# Designing a minibinder for a PadR family regulator

The target is a PadR family transcriptional regulator from Coprobacillaceae.

Target sequence: MANKNNLFKLEMLLLGVLRKQDCYGYEITKLIKKYSNNLIIIKDGTMYPILYKLLDDGFISSYDKVVSRKVRVYYHIESSGIEKFNSMVNDYENMVKGINNIIR

Starting binder sequence: GSSLYEEAKKYYEEAENSAEFVKLLLEKSPEAKEKVKEIAKELGIDDENEFKDYAYHSFYKLRKAIKKALKSQ

Structure prediction before any mutation:
Amino acid sequence: MANKNNLFKLEMLLLGVLRKQDCYGYEITKLIKKYSNNLIIIKDGTMYPILYKLLDDGFISSYDKVVSRKVRVYYHIESSGIEKFNSMVNDYENMVKGINNIIR
Amino acid sequence: GSSLYEEAKKYYEEAENSAEFVKLLLEKSPEAKEKVKEIAKELGIDDENEFKDYAYHSFYKLRKAIKKALKSQ
Repeated sequence: MANKNNLFKLEMLLLGVLRKQDCYGYEITKLIKKYSNNLIIIKDGTMYPILYKLLDDGFISSYDKVVSRKVRVYYHIESSGIEKFNSMVNDYENMVKGINNIIR
Repeated sequence: GSSLYEEAKKYYEEAENSAEFVKLLLEKSPEAKEKVKEIAKELGIDDENEFKDYAYHSFYKLRKAIKKALKSQ
């Protein structure tokens, strides 16, 4: 379930990870936790609905890959997803700027 | 069996989106879960997180297939 009224949308974080590298599902949440220094923890029940929406909207795609004799589902950000990501980052940065004008 | 498709079609009609569809299958279809477990085992998927990834994606793909089949009618 996306956080529509928060400072940022979780879609931005998922796309941000995928912009750097193709990932399998649980790897995405692991990297978000790692990169945020354990501040952002996303549960499966929250992440997968967001992934389905990104897939349905064409912002990402998926494929099967064999890794160490195991099949994993990998996700890949598409060009439209990069455009969406850049828009979300811009919105986030503008919000942070506005908040800073208040609390500085 | 063949009743799995009819059950999935029922949930497709009930669900408003892919997230709800996958949730319904995971919660209410032991047959779908067992089928995915069987296939996952054959593909070497033995980790709980990897299984969840595969199961969620399999049900997402199933919904897309149902939508395509109904659109072609």

Every structure and binding outcome here is a computer prediction, not a measurement.

## Helix 4 and the binder's framework

It seems that Y60F, placed in the starting design, is inconsequential for predicted binding. The binder's Tyr60, on helix 4, lies against target Tyr52, Leu55 and Asp56 and hydrogen-bonds to Asp56. Phenylalanine keeps the ring without the hydroxyl, which may be dispensable, although the mutant's pose is uncertain. The starting design remains the current lead.

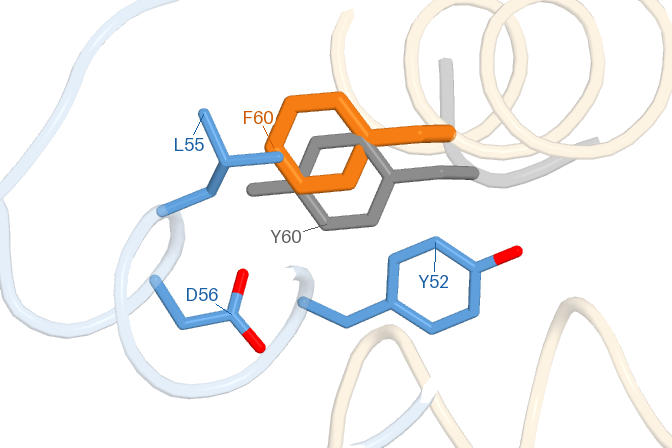
Y60F near target Tyr52, Leu55 and Asp56, with the old side chain gray, the new one orange and target residues blue. The close-ups each come from a single predicted structure, whose polar contacts are dashed; the text counts only contacts that most of the models share.

The N49Q + E50Y mutant looks like a step backward in the model. Binder Asn49 rests against target Tyr26, while Glu50 forms salt bridges with target Lys70 and Arg72. The mutant cannot be placed reliably. Losing the negative charge is a plausible cause, but neither swap is tested alone.

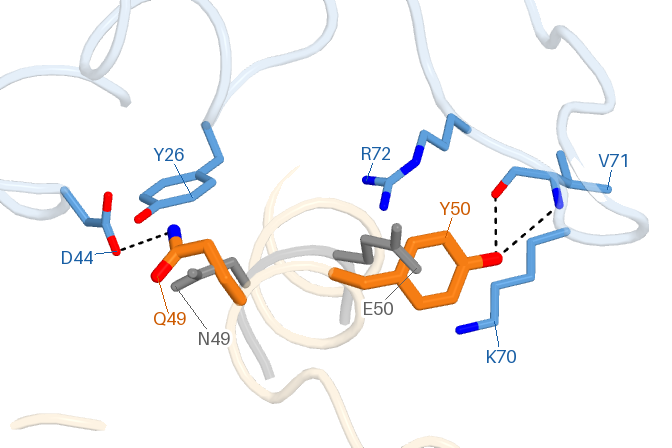
N49Q + E50Y with target Tyr26, Asp44, Lys70, Val71 and Arg72.

The predicted grip of the L26F mutant on the target tightens, making it the current lead. Neither leucine nor phenylalanine at this helix 2 position touches the target consistently, so the contacts do not explain the gain.

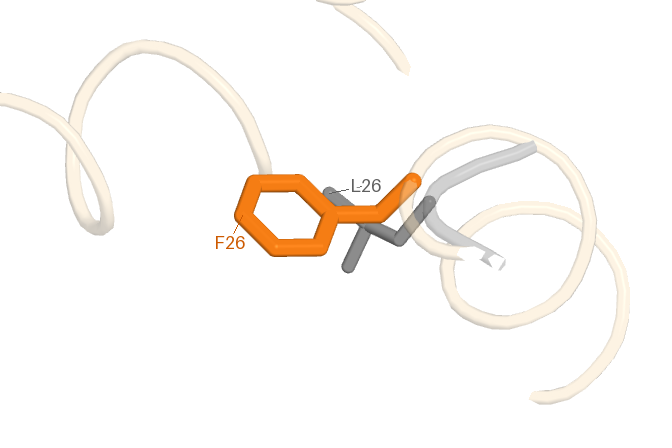
L26F, with no target residue close enough to be drawn.

## The binder's acidic site at position 50

Our calculations indicate that E13K + E50D + Y54F strongly favors complex formation, and all three swaps are carried forward. The shorter Asp50 keeps the salt bridges to target Lys70 and Arg72. Position 13, on helix 1, has no steady target contact before or after, and Phe54 gives up tyrosine's slight touch on target Val73.

Elsewhere, binder Val22 and Lys23 gain contact with target Pro49, and binder Tyr56 with target Asp44, while binder Leu43 and Asp46 let go of target Val71 and Lys70. The binder may be seated differently, but no single swap can take the credit.

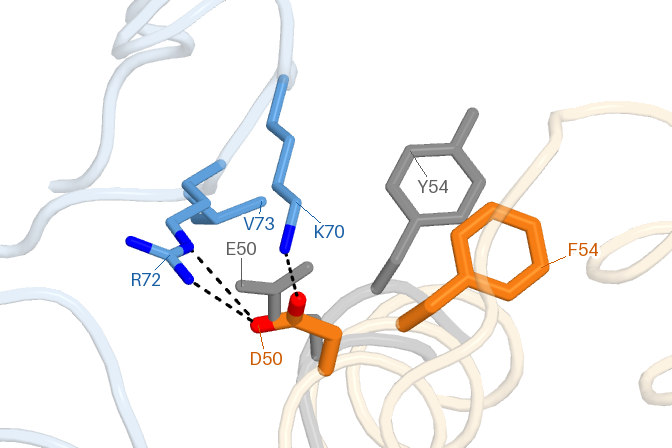
E50D and Y54F with target Lys70, Arg72 and Val73.

With D50N, the modelled complex seems far more loosely bound. Asparagine is nearly the shape of aspartate but neutral, and the salt bridges to target Lys70 and Arg72 give way to a hydrogen bond with Arg72. Binder Asp46 regains its bridge to Lys70, apparently without compensating. This swap points to charge as what position 50 supplies.

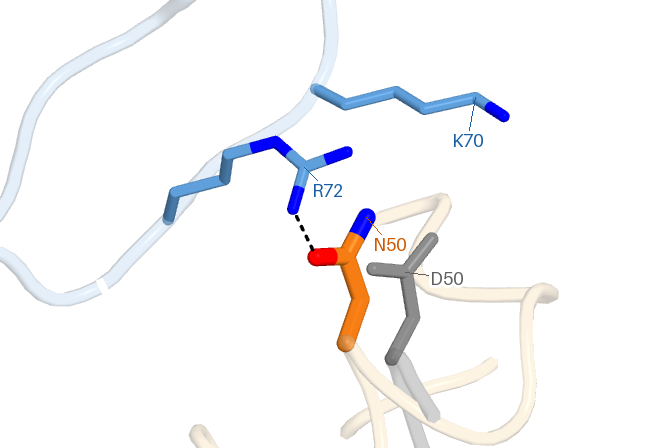
D50N beside target Lys70 and Arg72.

## The surface around target Tyr26 and Tyr52

Placed in the current lead, Y60R seems highly unfavorable to predicted binding. Arginine could in principle pair with target Asp56, but the mutant has no dependable pose. The tyrosine ring's fit against target Tyr52 and Leu55 probably matters more than a potential salt bridge.

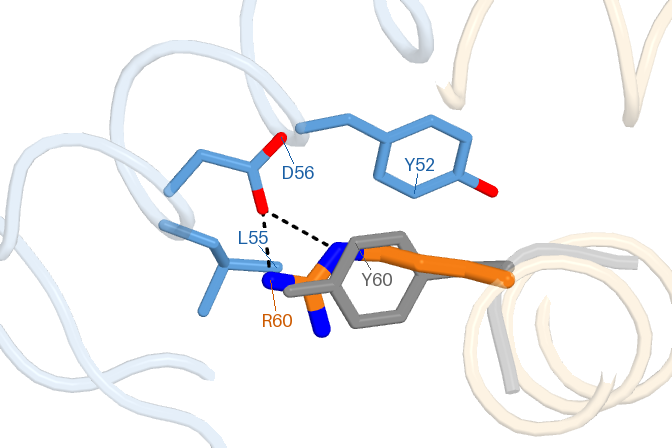
Y60R beside target Tyr52, Leu55 and Asp56.

The S18W + N49T + D53P mutant looks like a large step backward in the calculations, and its placement is unresolved. In the current lead, binder Ser18 hydrogen-bonds to target Asp56, Asn49 to target Tyr26, and Asp53 to target Tyr48 and the Tyr26 backbone. All three polar side chains change at once, and proline may also distort helix 4, so the causes cannot be separated.

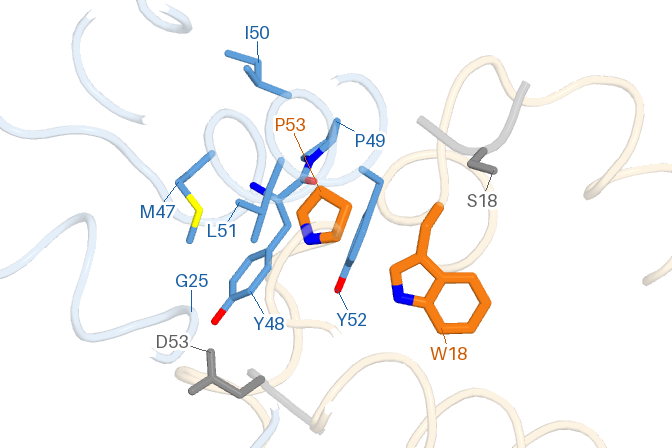
S18W and D53P laid onto the earlier design's pose, near target residues including Gly25, Tyr48, Pro49 and Tyr52.

The computed grip of the Y60M mutant loosens sharply. Methionine is hydrophobic but flexible, lacking the flat face that tyrosine presents to target Tyr52 and Leu55, and no reliable pose emerges. Hydrophobicity alone appears insufficient here.

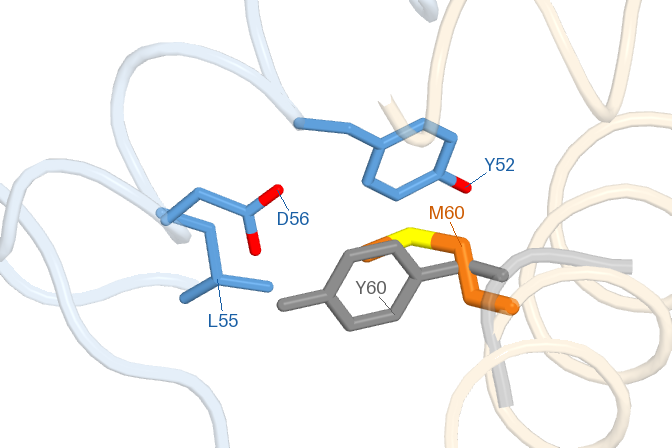
Y60M beside target Tyr52, Leu55 and Asp56.

Our calculations indicate that N49T + K64R strongly disfavors complex formation. Binder Thr49 still touches target Tyr26 but loses asparagine's hydrogen bond to it. Farther along helix 4, Arg64 loses lysine's marginal contact with target Asp56. The hydrogen bond is the likelier explanation, though the pair cannot prove it.

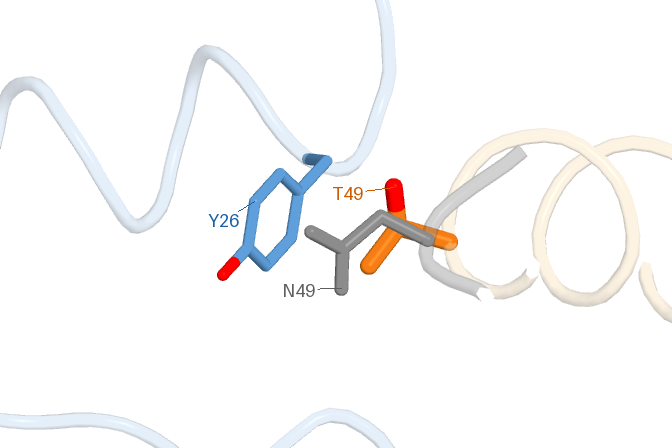
N49T beside target Tyr26.

With V22T, the predicted complex seems much more loosely bound. Valine, on the binder's helix 2, nestles against target Pro49 and Tyr52. Threonine replaces a methyl with a hydroxyl and retains only the Tyr52 contact, while binder Tyr56 loses its hold on target Asp44. This patch appears to need a nonpolar partner.

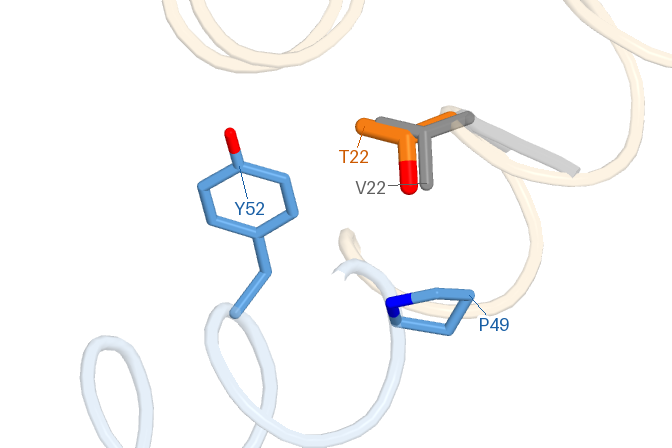
V22T beside target Pro49 and Tyr52.

The swap Y56R seems very unfavorable to modelled binding. Binder Tyr56, in helix 4, fits against target Asp44, Tyr48 and Tyr52. Arginine offers Asp44 an opposite charge but removes the ring that meets the tyrosines, which may be why the model cannot settle on a pose.

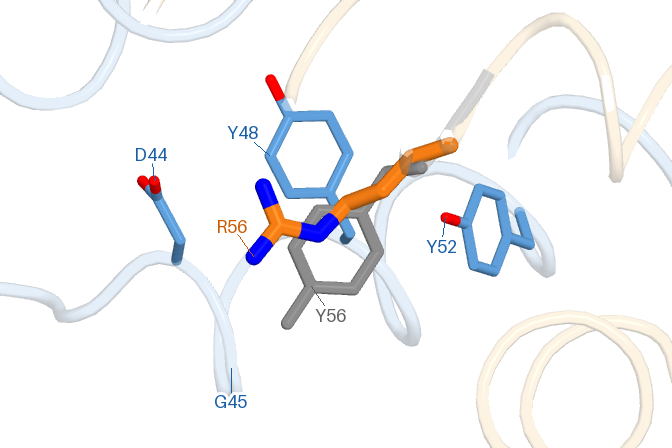
Y56R among target Asp44, Gly45, Tyr48 and Tyr52.

The A19L + H57I mutant looks like a major predicted setback. Binder Leu19 still meets target Pro49, and Ile57 still meets target Val73, but the backbone hydrogen bond between binder position 57 and target Tyr52 disappears. Binder Val22 and Lys23 also leave Pro49, and Ser18 loses its hydrogen bond to target Asp56. The bulkier leucine may push helix 2 away, although either swap could be responsible.

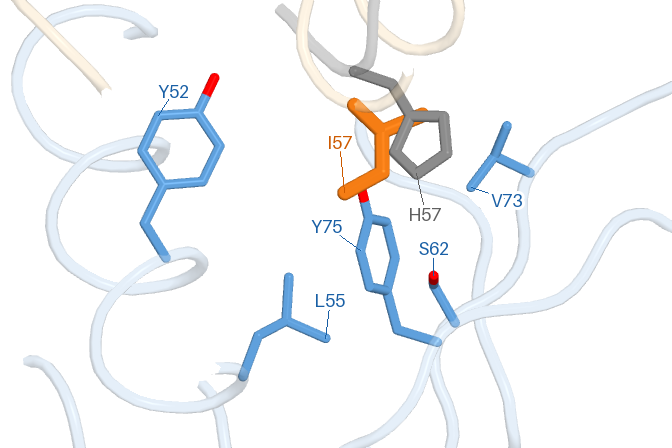
H57I with target Tyr52, Leu55, Ser62, Val73 and Tyr75.

The predicted grip of the Y60W mutant loosens, though less than with arginine or methionine. Tryptophan preserves the contacts with target Tyr52 and Leu55 and the hydrogen bond to Asp56, but binder Tyr56 loses a backbone hydrogen bond to Tyr52. Position 60 seems to prefer a ring of tyrosine's or phenylalanine's size.

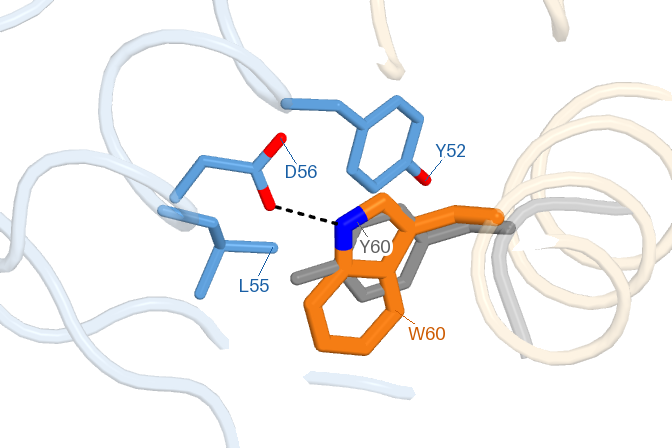
Y60W beside target Tyr52, Leu55 and Asp56.

## Helix 2 and the edges of the interface

Our calculations indicate that A19G + L43K favors complex formation, and this mutant becomes the current lead. Binder Ala19 rests on target Pro49, whereas glycine only grazes Pro49, Tyr52 and Lys53. Position 43, on helix 3, has no steady target contact with either side chain.

Nearby, binder Asn17 reaches target Lys53, and Ser18 gains contact with target Tyr52 and a backbone hydrogen bond to target Asp56. Helix 4 gives up some contacts, including Tyr60's hydrogen bond to Asp56. Removing the methyl may let helix 2 approach more closely, but glycine is not tested alone.

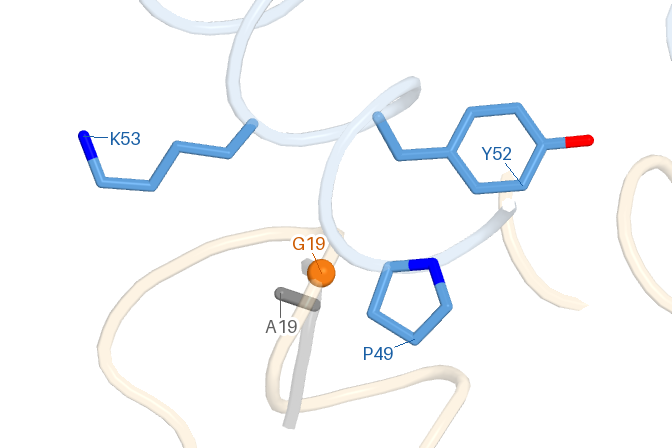
A19G beside target Pro49, Tyr52 and Lys53.

With N49A + R63K, the computed complex seems more loosely bound. Binder Ala49 touches target Tyr26 without hydrogen-bonding to it, and Lys63, on helix 4, fails to keep arginine's salt bridge to target Asp56. Binder Asn17 also leaves target Lys53. Any of these losses could contribute.

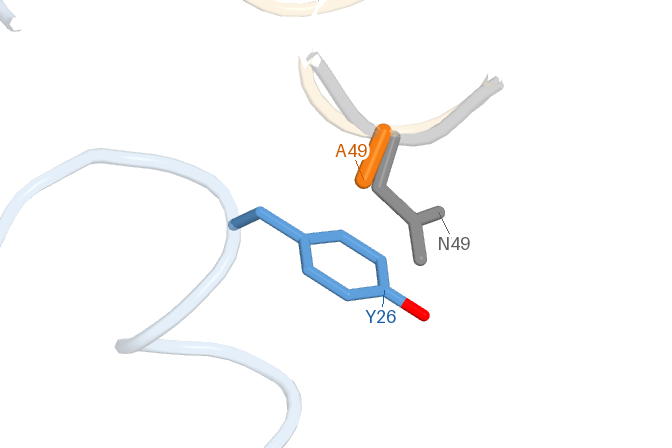
N49A beside target Tyr26.

Together, K23R + R63F seem inconsequential for predicted binding, so the current lead stands. Binder Arg23 lies against target Pro49 as lysine does. Phe63 forfeits the salt bridge to target Asp56, while binder Tyr60 regains its hydrogen bond there and Asn17 and Ser18 lose contacts. The bridge thus appears dispensable, at least in this combination.

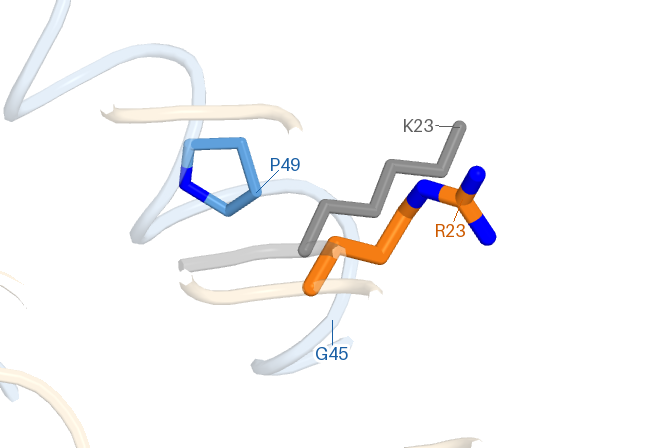
K23R beside target Gly45 and Pro49.

## The middle of helix 4

The D50Y + D53T + Y56K mutant looks like a large step backward in the model, with no trustworthy pose. It removes the charge facing target Lys70 and Arg72, the carboxylate bonded to target Tyr26 and Tyr48, and the ring against target Tyr48 and Tyr52. The result agrees with the single swaps at binder positions 50 and 56 but says little about Asp53 itself.

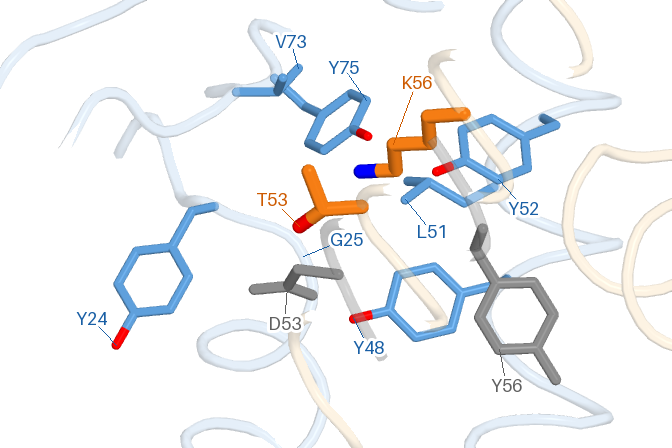
D53T and Y56K laid onto the earlier design's pose, near target residues including Tyr24, Gly25, Tyr48 and Tyr52.

The predicted grip of the Y56W mutant tightens, and the swap is kept. Tryptophan retains tyrosine's contacts with target Asp44, Tyr48 and Tyr52 and extends to Gly45 and Pro49. It also hydrogen-bonds to Asp44, and a backbone hydrogen bond to Tyr52 returns. Binder Lys52 loses its salt bridge to Asp44, but the broader ring, with its hydrogen-bond donor, apparently more than compensates.

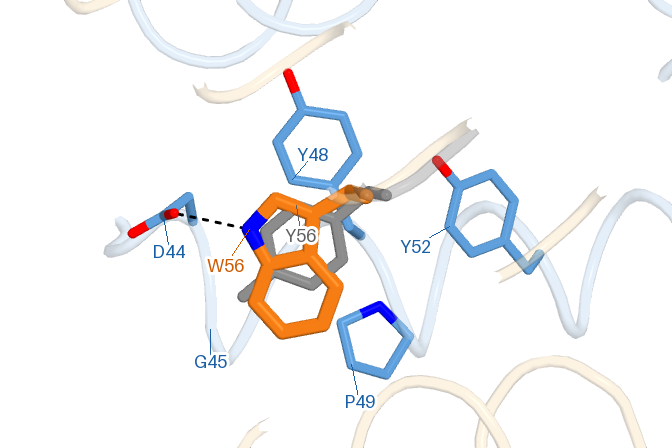
Y56W among target Asp44, Gly45, Tyr48, Pro49 and Tyr52.

## What the target asks of a binder

The best design carries E13K + A19G + L26F + L43K + E50D + Y54F + Y56W. It is predicted to bind far better than the starting design, and its interface is modelled with confidence.

Final binder sequence: GSSLYEEAKKYYKEAENSGEFVKLLFEKSPEAKEKVKEIAKEKGIDDENDFKDFAWHSFYKLRKAIKKALKSQ

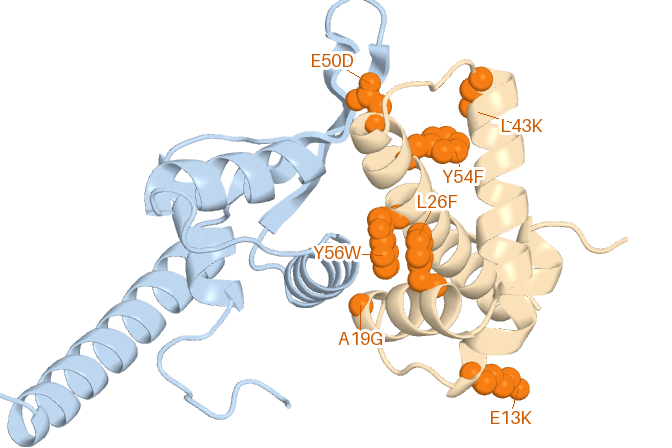
The final complex, with the target pale blue, the binder pale orange and side chains that differ from the start as orange spheres.

The predictions favor a nonpolar and aromatic center around target Tyr48, Pro49 and Tyr52. The binder supplies it with tryptophan at position 56, valine at 22 and tyrosine at 60, where phenylalanine may also serve. They also favor a negative charge at binder position 50, facing target Lys70 and Arg72.

Less certainly, since these positions change only alongside others, they favor a very small residue at binder position 19, along with Asn49 and Asp53 for hydrogen bonds to target Tyr26 and Tyr48. Binder Ser18 and His57 are likewise best retained.

The swaps to avoid are those that neutralize binder position 50, make 22 polar, enlarge the ring at 60, or replace the ring at 56 or 60 with a flexible chain, even a positively charged one beside a target aspartate.